We start with a minibinder of 75 residues, modelled against an HTH hxlR-type domain-containing protein from Asticcacaulis.

The target sequence, possibly one domain of the protein: MLKELPTREGLMGADVDTIVKAVLGGATVGMNPSDCPVRDVLDHVGGKWSSLILLNLKAKAHRFGELKRAIPDISQRMLTQTLRDQQRDGLISRHVFPTNPPSVEYRLTDLGDSLIVTLSPLMAWAVDHHARILKARAVFEAQSD

The starting design: SKEEKFEAILEAIYAYLDANDNDDYSFERELEDVDKAEDPEEKKKALKKLLKEVIKYYGLDKDDPKIKEFLDILQ

In silico complex, binder last:
């Protein structure tokens, strides 16, 4: 018997313990991990590039070059791949205008906007607590000598 | 200004890359050369090289008025 993962709308607003139990309880022998909605979504937002792109698009529509400049450490290939993945998943839309050269803009869809809004507490946590992470990191490195 | 013209050409190059299939090819080294250029003449040379490679790879029409304009700016 395969263990069902929670995919119901009622999980929004559940406490953390309920969510953790639901997510951790999804792994069973014979279950295809790719059928897990949480795993699937985390794979797409778990990379730093995906979240950074959505954050920039929350501010305004961007052309490819504008995103490259906003995220200067992303490679051209990674930006192309991430945008394609986000478009495939319906998180962004690609708008082509018939100019010469072509004018292309990327925009959040309603689904993409919902996702980045949902991620905003995580981003706030990162801003507020990064110094604590750096201190812990320094302590760890001093012990590893 | 010259800097504005170079930026417009770079934006056009990104538009060409985005509009064409760039799954299997990367211009990352050429783009890095443009980004790292320290003076306008070095940047012009890097942009010219990059634009010519993009034209060649995607078979863009060198007689296109916009491409001719860009190449003239990069003379």
């Amino acid at each position: 018997m395969l263990k069902e993962l929670p995919t119901r709308e009622g999980l929004m607003g559940a406490d953390v313990d309920t969510i953790v139990k639901a997510v951790l309880g999804g792994a069973t022998v014979g279950m295809n991990p790719s059928d897990c909605p949480v795993r699937d979504v985390l794979d797409h937002v778990g990379g730093k590039w995906s979240s950074l792109i959505l954050l920039n698009l929350k501010a305004k529509a961007h052309r490819f070059g504008e995103l490259k400049r906003a995220i200067p450490d992303i490679s051209q290939r990674m930006l192309t791949q991430t945008l394609r993945d986000q478009q495939r998943d319906g998180l962004i839309s690609r708008h082509v205008f018939p100019t010469n050269p072509p004018s292309v803009e990327y925009r959040l869809t309603d689904l993409g906007d919902s996702l980045i809004v949902t991620l905003s507490p995580l981003m706030a946590w990162a801003v507020d607590h990064h110094a604590r992470i750096l201190k812990a990191r320094a302590v760890f490195e001093a012990q590893s000598d | 200004s010259k800097e504005e013209k170079f930026e417009a050409i770079l934006e056009a190059i990104y538009a060409y890359l985005d509009a064409n299939d760039n799954d299997d090819y990367s211009f990352e080294r050429e783009l890095e050369d443009v980004d790292k250029a320290e003076d306008p003449e070095e940047k012009k040379k890097a942009l010219k090289k990059l634009l010519k490679e993009v034209i060649k790879y995607y078979g863009l029409d060198k007689d296109d008025p916009k491409i001719k304009e860009f190449l003239d700016i990069l003379q």

The binder lays its first helix across the target, running from the target's Arg69 past Phe64 to Arg94 and a loop bearing Pro101 and Pro102. The binder's following loop and second helix meet the target around Gln76 and Arg84, while its fourth helix approaches the proline loop. Every structure and binding effect here is a computational prediction, with no experimental measurement involved.

## E11T+E28T+D64Y

Our first variant, E11T+E28T+D64Y, brings a large predicted loss. Originally, the binder's Glu11 forms a salt bridge with the target's Arg69, Glu28 hydrogen-bonds to the target's Ser75 and Arg77 backbone, and Asp64 to its Asn100. The variant cannot be placed reliably, so its contacts are unknown. Removing acids opposite an arginine-rich surface may be costly, but we cannot single out one substitution. The start remains our working design.

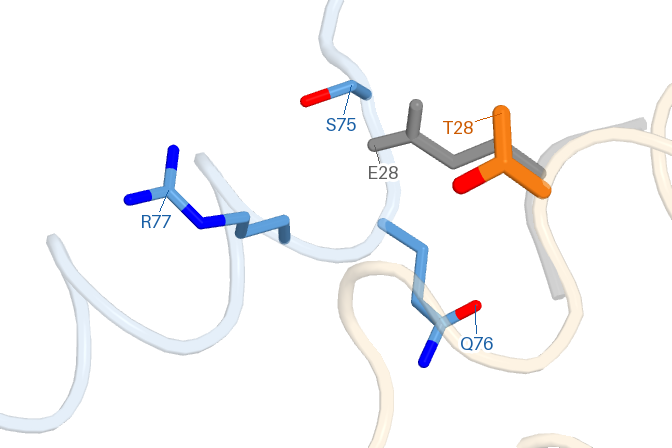
E28T near the target's Ser75, Gln76 and Arg77, with the variant laid onto the earlier pose, the old side chain gray, the new orange and the target's residues blue. Dashes in these pictures mark polar contacts in a single prediction; the text follows the consensus of the predictions, so the two can differ.

## E11D+N20H+F70Y

With E11D+N20H+F70Y, predicted binding is stronger. The binder's shorter Asp11 keeps the salt bridge to the target's Arg69, and the binder's Glu7 now joins it. Position 20 has no lasting target contact as either residue, while Tyr70 newly grazes the target's Pro101. Some contacts with the target's Ser75, Gln76 and Pro101 drop away elsewhere. No substitution can take individual credit, and all three enter the working design.

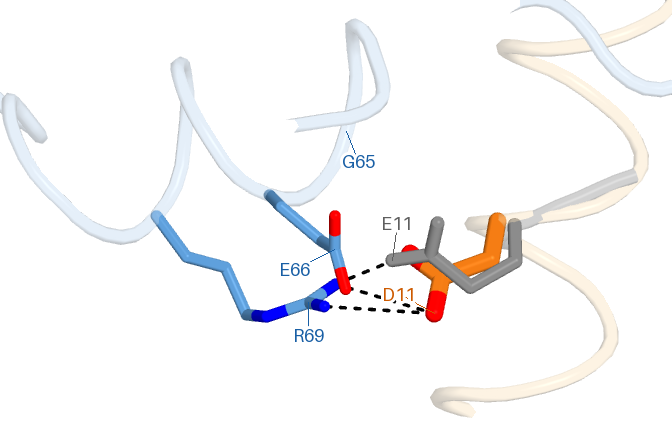
E11D beside the target's Gly65, Glu66 and Arg69.

## E7K

E7K is expected to reduce affinity. The binder's Glu7 lies against the target's Arg69 and pairs with its charge. Lysine still touches that arginine, but puts positive beside positive, so repulsion is the likely cost. We keep glutamate.

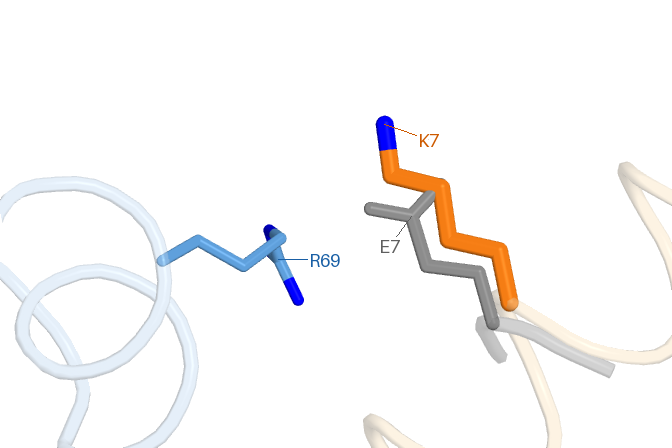
E7K next to the target's Arg69.

## A19V

The variant A19V is superior by the score. Like the alanine before it, the binder's Val19 rests on the target's Pro102, and the binder's Ala15 and Lys66 gain contacts with Pro102 and Pro101, respectively. A somewhat larger nonpolar side chain plausibly seats the helix more snugly against the proline rings. Val19 is carried forward.

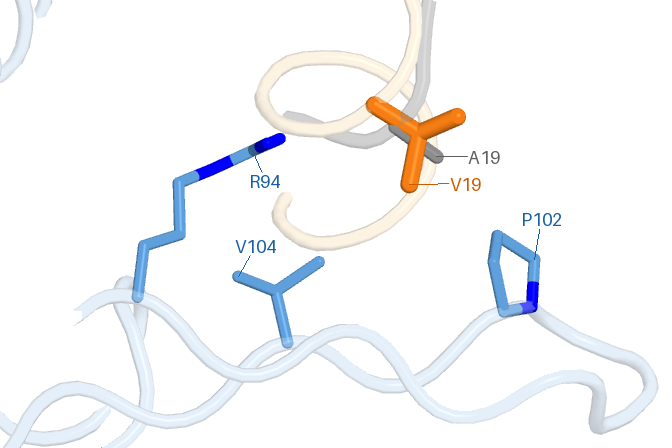
A19V with the target's Arg94, Pro102 and Val104.

## L17F

For L17F, we get a predicted loss. The binder's Leu17 only brushes the target's Gln76 in the working design, and phenylalanine does no more. The ring adds bulk without finding a new partner, though the contacts do not show why that should be worse. Leucine stays.

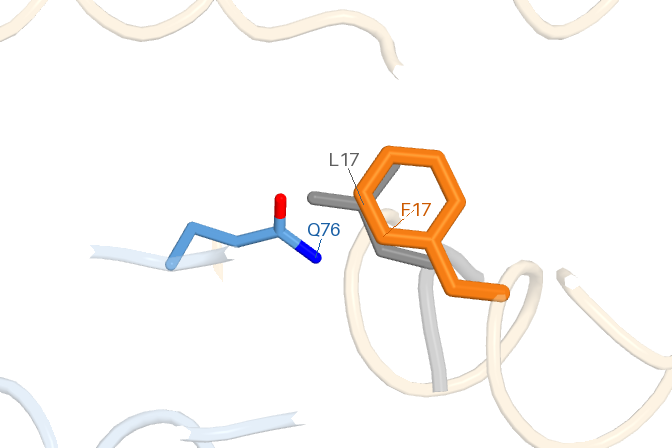
L17F near the target's Gln76.

## L17V+V19I+K66E

Predicted binding is much weaker with L17V+V19I+K66E. On the binder, Val17 gives up leucine's faint contact with the target's Gln76, Ile19 extends beyond the target's Pro102 to Val96 and Val104, and Glu66 touches the target's Asn100 and Pro101 just as lysine does.

Elsewhere, the binder's Tyr25 gains the target's Arg77, but its Asp18 stops nestling against the target's Tyr106, and its Asp21 loses a salt bridge to Arg84. The cause cannot be isolated, and we keep none of these substitutions.

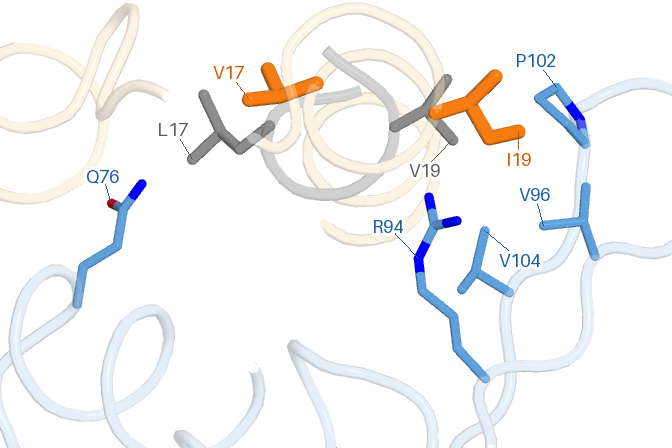
V19I and L17V among the target's Gln76, Arg94, Val96, Pro102 and Val104.

## E7V

E7V leaves predicted affinity about the same. Valine trades the binder's Glu7 salt bridge for a glancing touch on the target's Arg69, and the binder's Asp21 loses its bridge to Arg84. Taken with E7K, this suggests that avoiding positive charge at position 7 matters more than supplying negative charge, perhaps because the binder's Asp11 already pairs with Arg69. Glu7 remains.

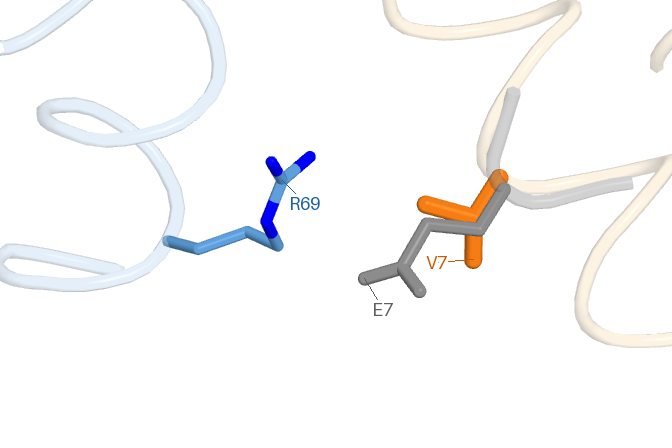
E7V facing the target's Arg69.

## D18Q+L31M+K66R

The combination D18Q+L31M+K66R is inferior by the score. The binder's Gln18 retains hydrogen bonds to the target's Arg94 and Tyr106 and touches Phe64 and Val104, but a neutral amide cannot reproduce aspartate's salt bridge to Arg94. Met31, like leucine, leans on the target's Gln76. Arg66 hydrogen-bonds to the target's Asn100 backbone but leaves Pro101.

The binder's Asp64 also loses its bond to Asn100, while its Asp35 gains a salt bridge to the target's Lys68. The missing charge at position 18 is a reasonable suspect, though not isolated. The working design is unchanged.

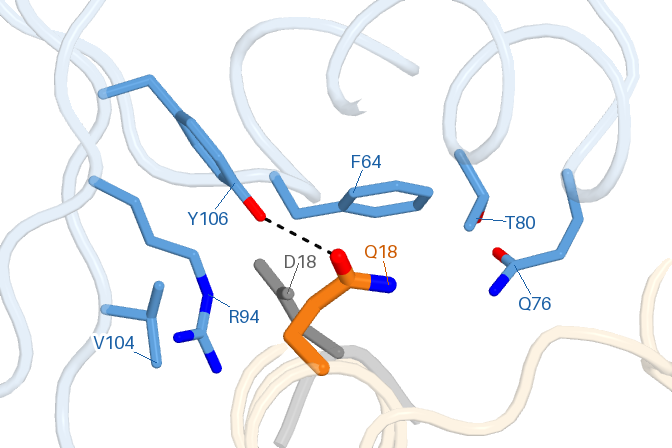
D18Q surrounded by the target's Phe64, Gln76, Thr80, Arg94, Val104 and Tyr106.

## L17Y

L17Y is expected to enhance affinity. Where leucine merely skims the target's Gln76, the binder's Tyr17 settles against Phe64, Gln76 and Thr80 and hydrogen-bonds to Thr80. The binder's Val19 also reaches the target's Val104, and its Phe27 touches Gln76 and forms a backbone hydrogen bond with it.

Recall that phenylalanine here gives a predicted loss. The two rings differ only by a hydroxyl, so we can infer that its hydrogen bond helps hold the ring in place. Tyr17 joins the working design.

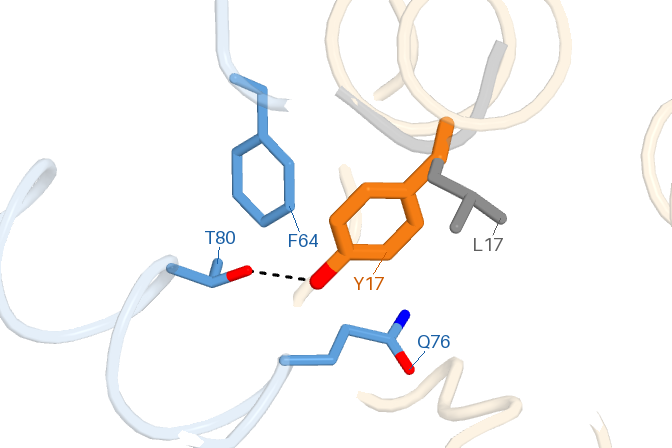
L17Y with the target's Phe64, Gln76 and Thr80.

## D23E

D23E makes no appreciable difference to predicted binding. The binder's Asp23, in a loop, forms a salt bridge with the target's Arg84, whereas the longer glutamate makes only marginal contact. The binder's Ser26 gains a hydrogen bond to the target's Gln76, which may compensate, or the bridge may simply contribute little. We stay with aspartate.

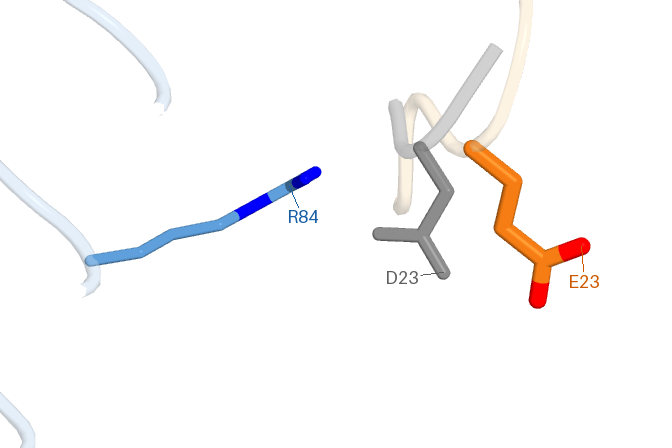
D23E near the target's Arg84.

## A15M

A large predicted loss follows A15M. The binder's Ala15 sits against the target's Pro102, but methionine contacts Pro101 instead. Meanwhile, the binder's Ala12 and Lys66 lose Pro101, and its Tyr16 loses Pro102. The long side chain seems to wedge the helix away from the proline loop, where a methyl group allows close approach. Alanine is retained.

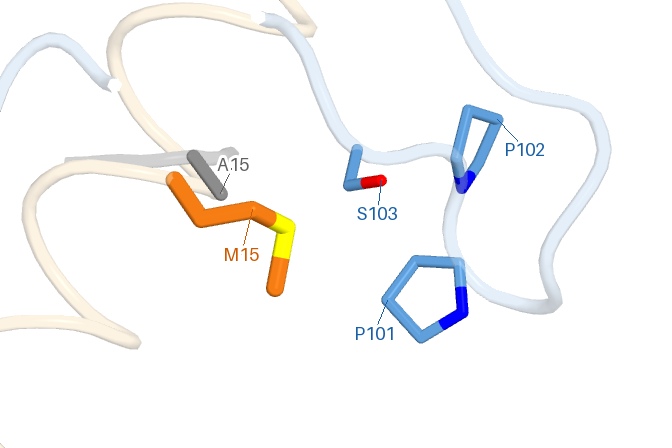
A15M beside the target's Pro101, Pro102 and Ser103.

## E28N

With E28N, predicted binding is weaker. In the working design, Glu28 of the second helix lies along the target's Ser75 and Gln76 and hydrogen-bonds to the Gln76 backbone. Asparagine only grazes Gln76 and Arg77. The binder's Val19 also loses the target's Val104, although its Tyr70 gains Pro101. Glutamate's reach and charge probably suit the backbone amides at the start of this target helix, and we keep it.

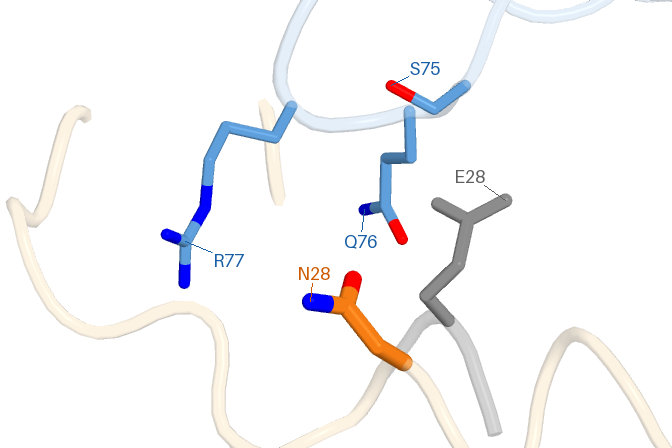
E28N with the target's Ser75, Gln76 and Arg77.

## Y14Q

Y14Q is expected to reduce affinity sharply. The binder's Tyr14 covers the target's Phe64, Gly65 and Lys68. Glutamine keeps the first two and adds a hydrogen bond to the target's Gln76, but loses Lys68. The binder's Phe27 also parts from Gln76, and its Val19 from Val104. A new hydrogen bond apparently cannot replace a broad ring lying over the surface that glycine leaves open. Tyr14 stays.

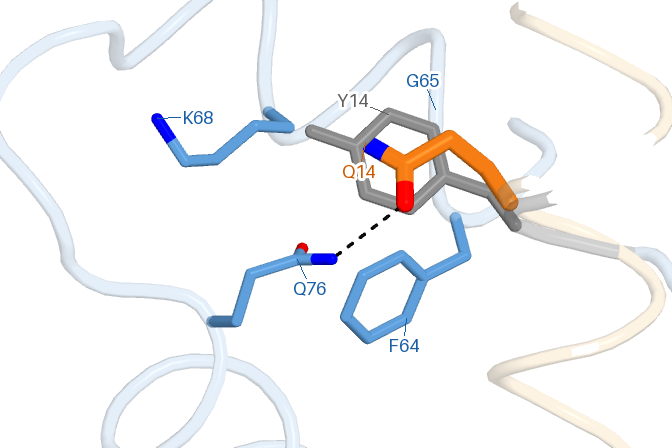
Y14Q against the target's Phe64, Gly65, Lys68 and Gln76.

## D24E

The variant D24E is roughly level by the score. Neither acid at this binder loop position holds a contact with the target, which fits the indifference to length. The binder's Asp21 picks up contacts with the target's Arg84 and Arg94, without a net predicted gain. We leave Asp24 in place.

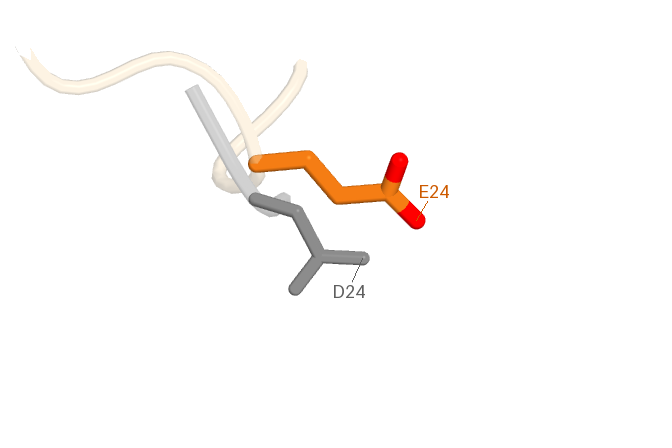
D24E, with no target residue close enough to be drawn.

## Y17M

Y17M gives a predicted loss. Methionine lacks the binder Tyr17's hydrogen bond to the target's Thr80 and its fit against Phe64, leaving only a light touch on Gln76. The binder's Asp18, Val19 and Phe27 shed contacts too, and new ones from its Asn22 and Tyr70 do not make up the difference. A flexible nonpolar chain seems a poor stand-in, so tyrosine remains.

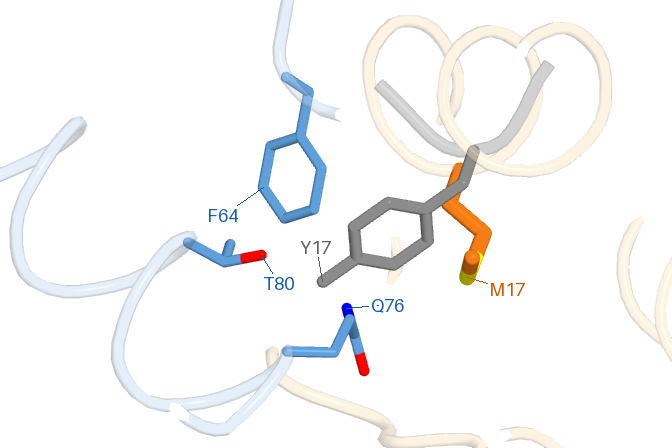
Y17M near the target's Phe64, Gln76 and Thr80.

## Y17N

Y17N is inferior by the score. Asparagine can form hydrogen bonds, but is presumably too short to reach the target's Thr80 as tyrosine does, and it scarcely meets Gln76. The binder's Tyr14 loses the target's Lys68, and its Asp18 no longer rests against Phe64 and Tyr106. Polarity without the ring appears insufficient, and we keep Tyr17.

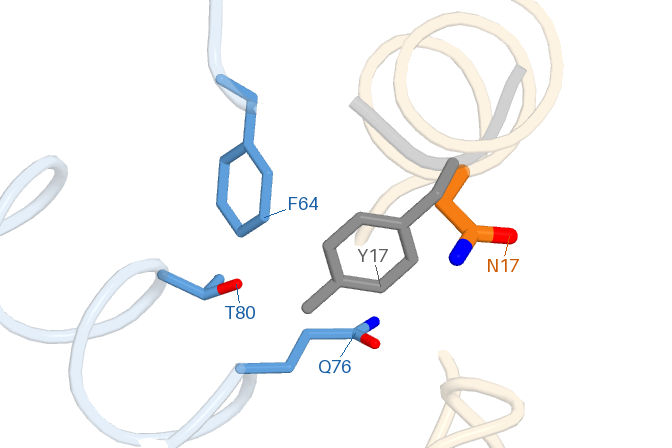
Y17N beside the target's Phe64, Gln76 and Thr80.

## The resulting design and what the target wants

The best design overall carries E11D+L17Y+A19V+N20H+F70Y. Its predicted binding is far stronger than that of the start, and its interface is modelled with confidence.

Its sequence: SKEEKFEAILDAIYAYYDVHDNDDYSFERELEDVDKAEDPEEKKKALKKLLKEVIKYYGLDKDDPKIKEYLDILQ

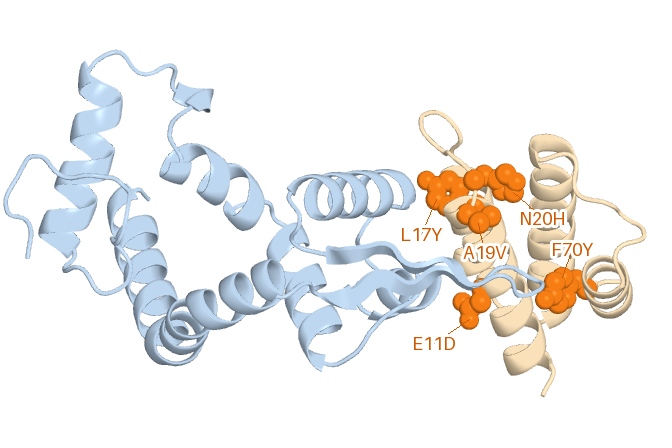
The whole final complex, with the target pale blue, the binder pale orange and side chains that differ from the start as orange spheres.

The predictions favor a first helix that presents two tyrosines: the binder's Tyr14 over the target's Phe64, Gly65 and Lys68, and its Tyr17 reaching Thr80 with ring and hydroxyl together. Against the target's proline loop, they favor compact nonpolar side chains, with alanine at binder position 15 and valine at 19.

Around this core, they favor acids: the binder's Glu28 at the target's Gln76 backbone and, on less direct evidence, its Asp11 at Arg69 and Asp18 at Arg94 and Tyr106. Binder positions 23 and 24 accept either acid, and position 7 tolerates valine.

What the predictions disfavor is positive charge facing the target's Arg69, bulk at binder position 15, a shorter neutral side chain at 28, and giving up either the ring at 14 or the hydroxyl-tipped ring at 17.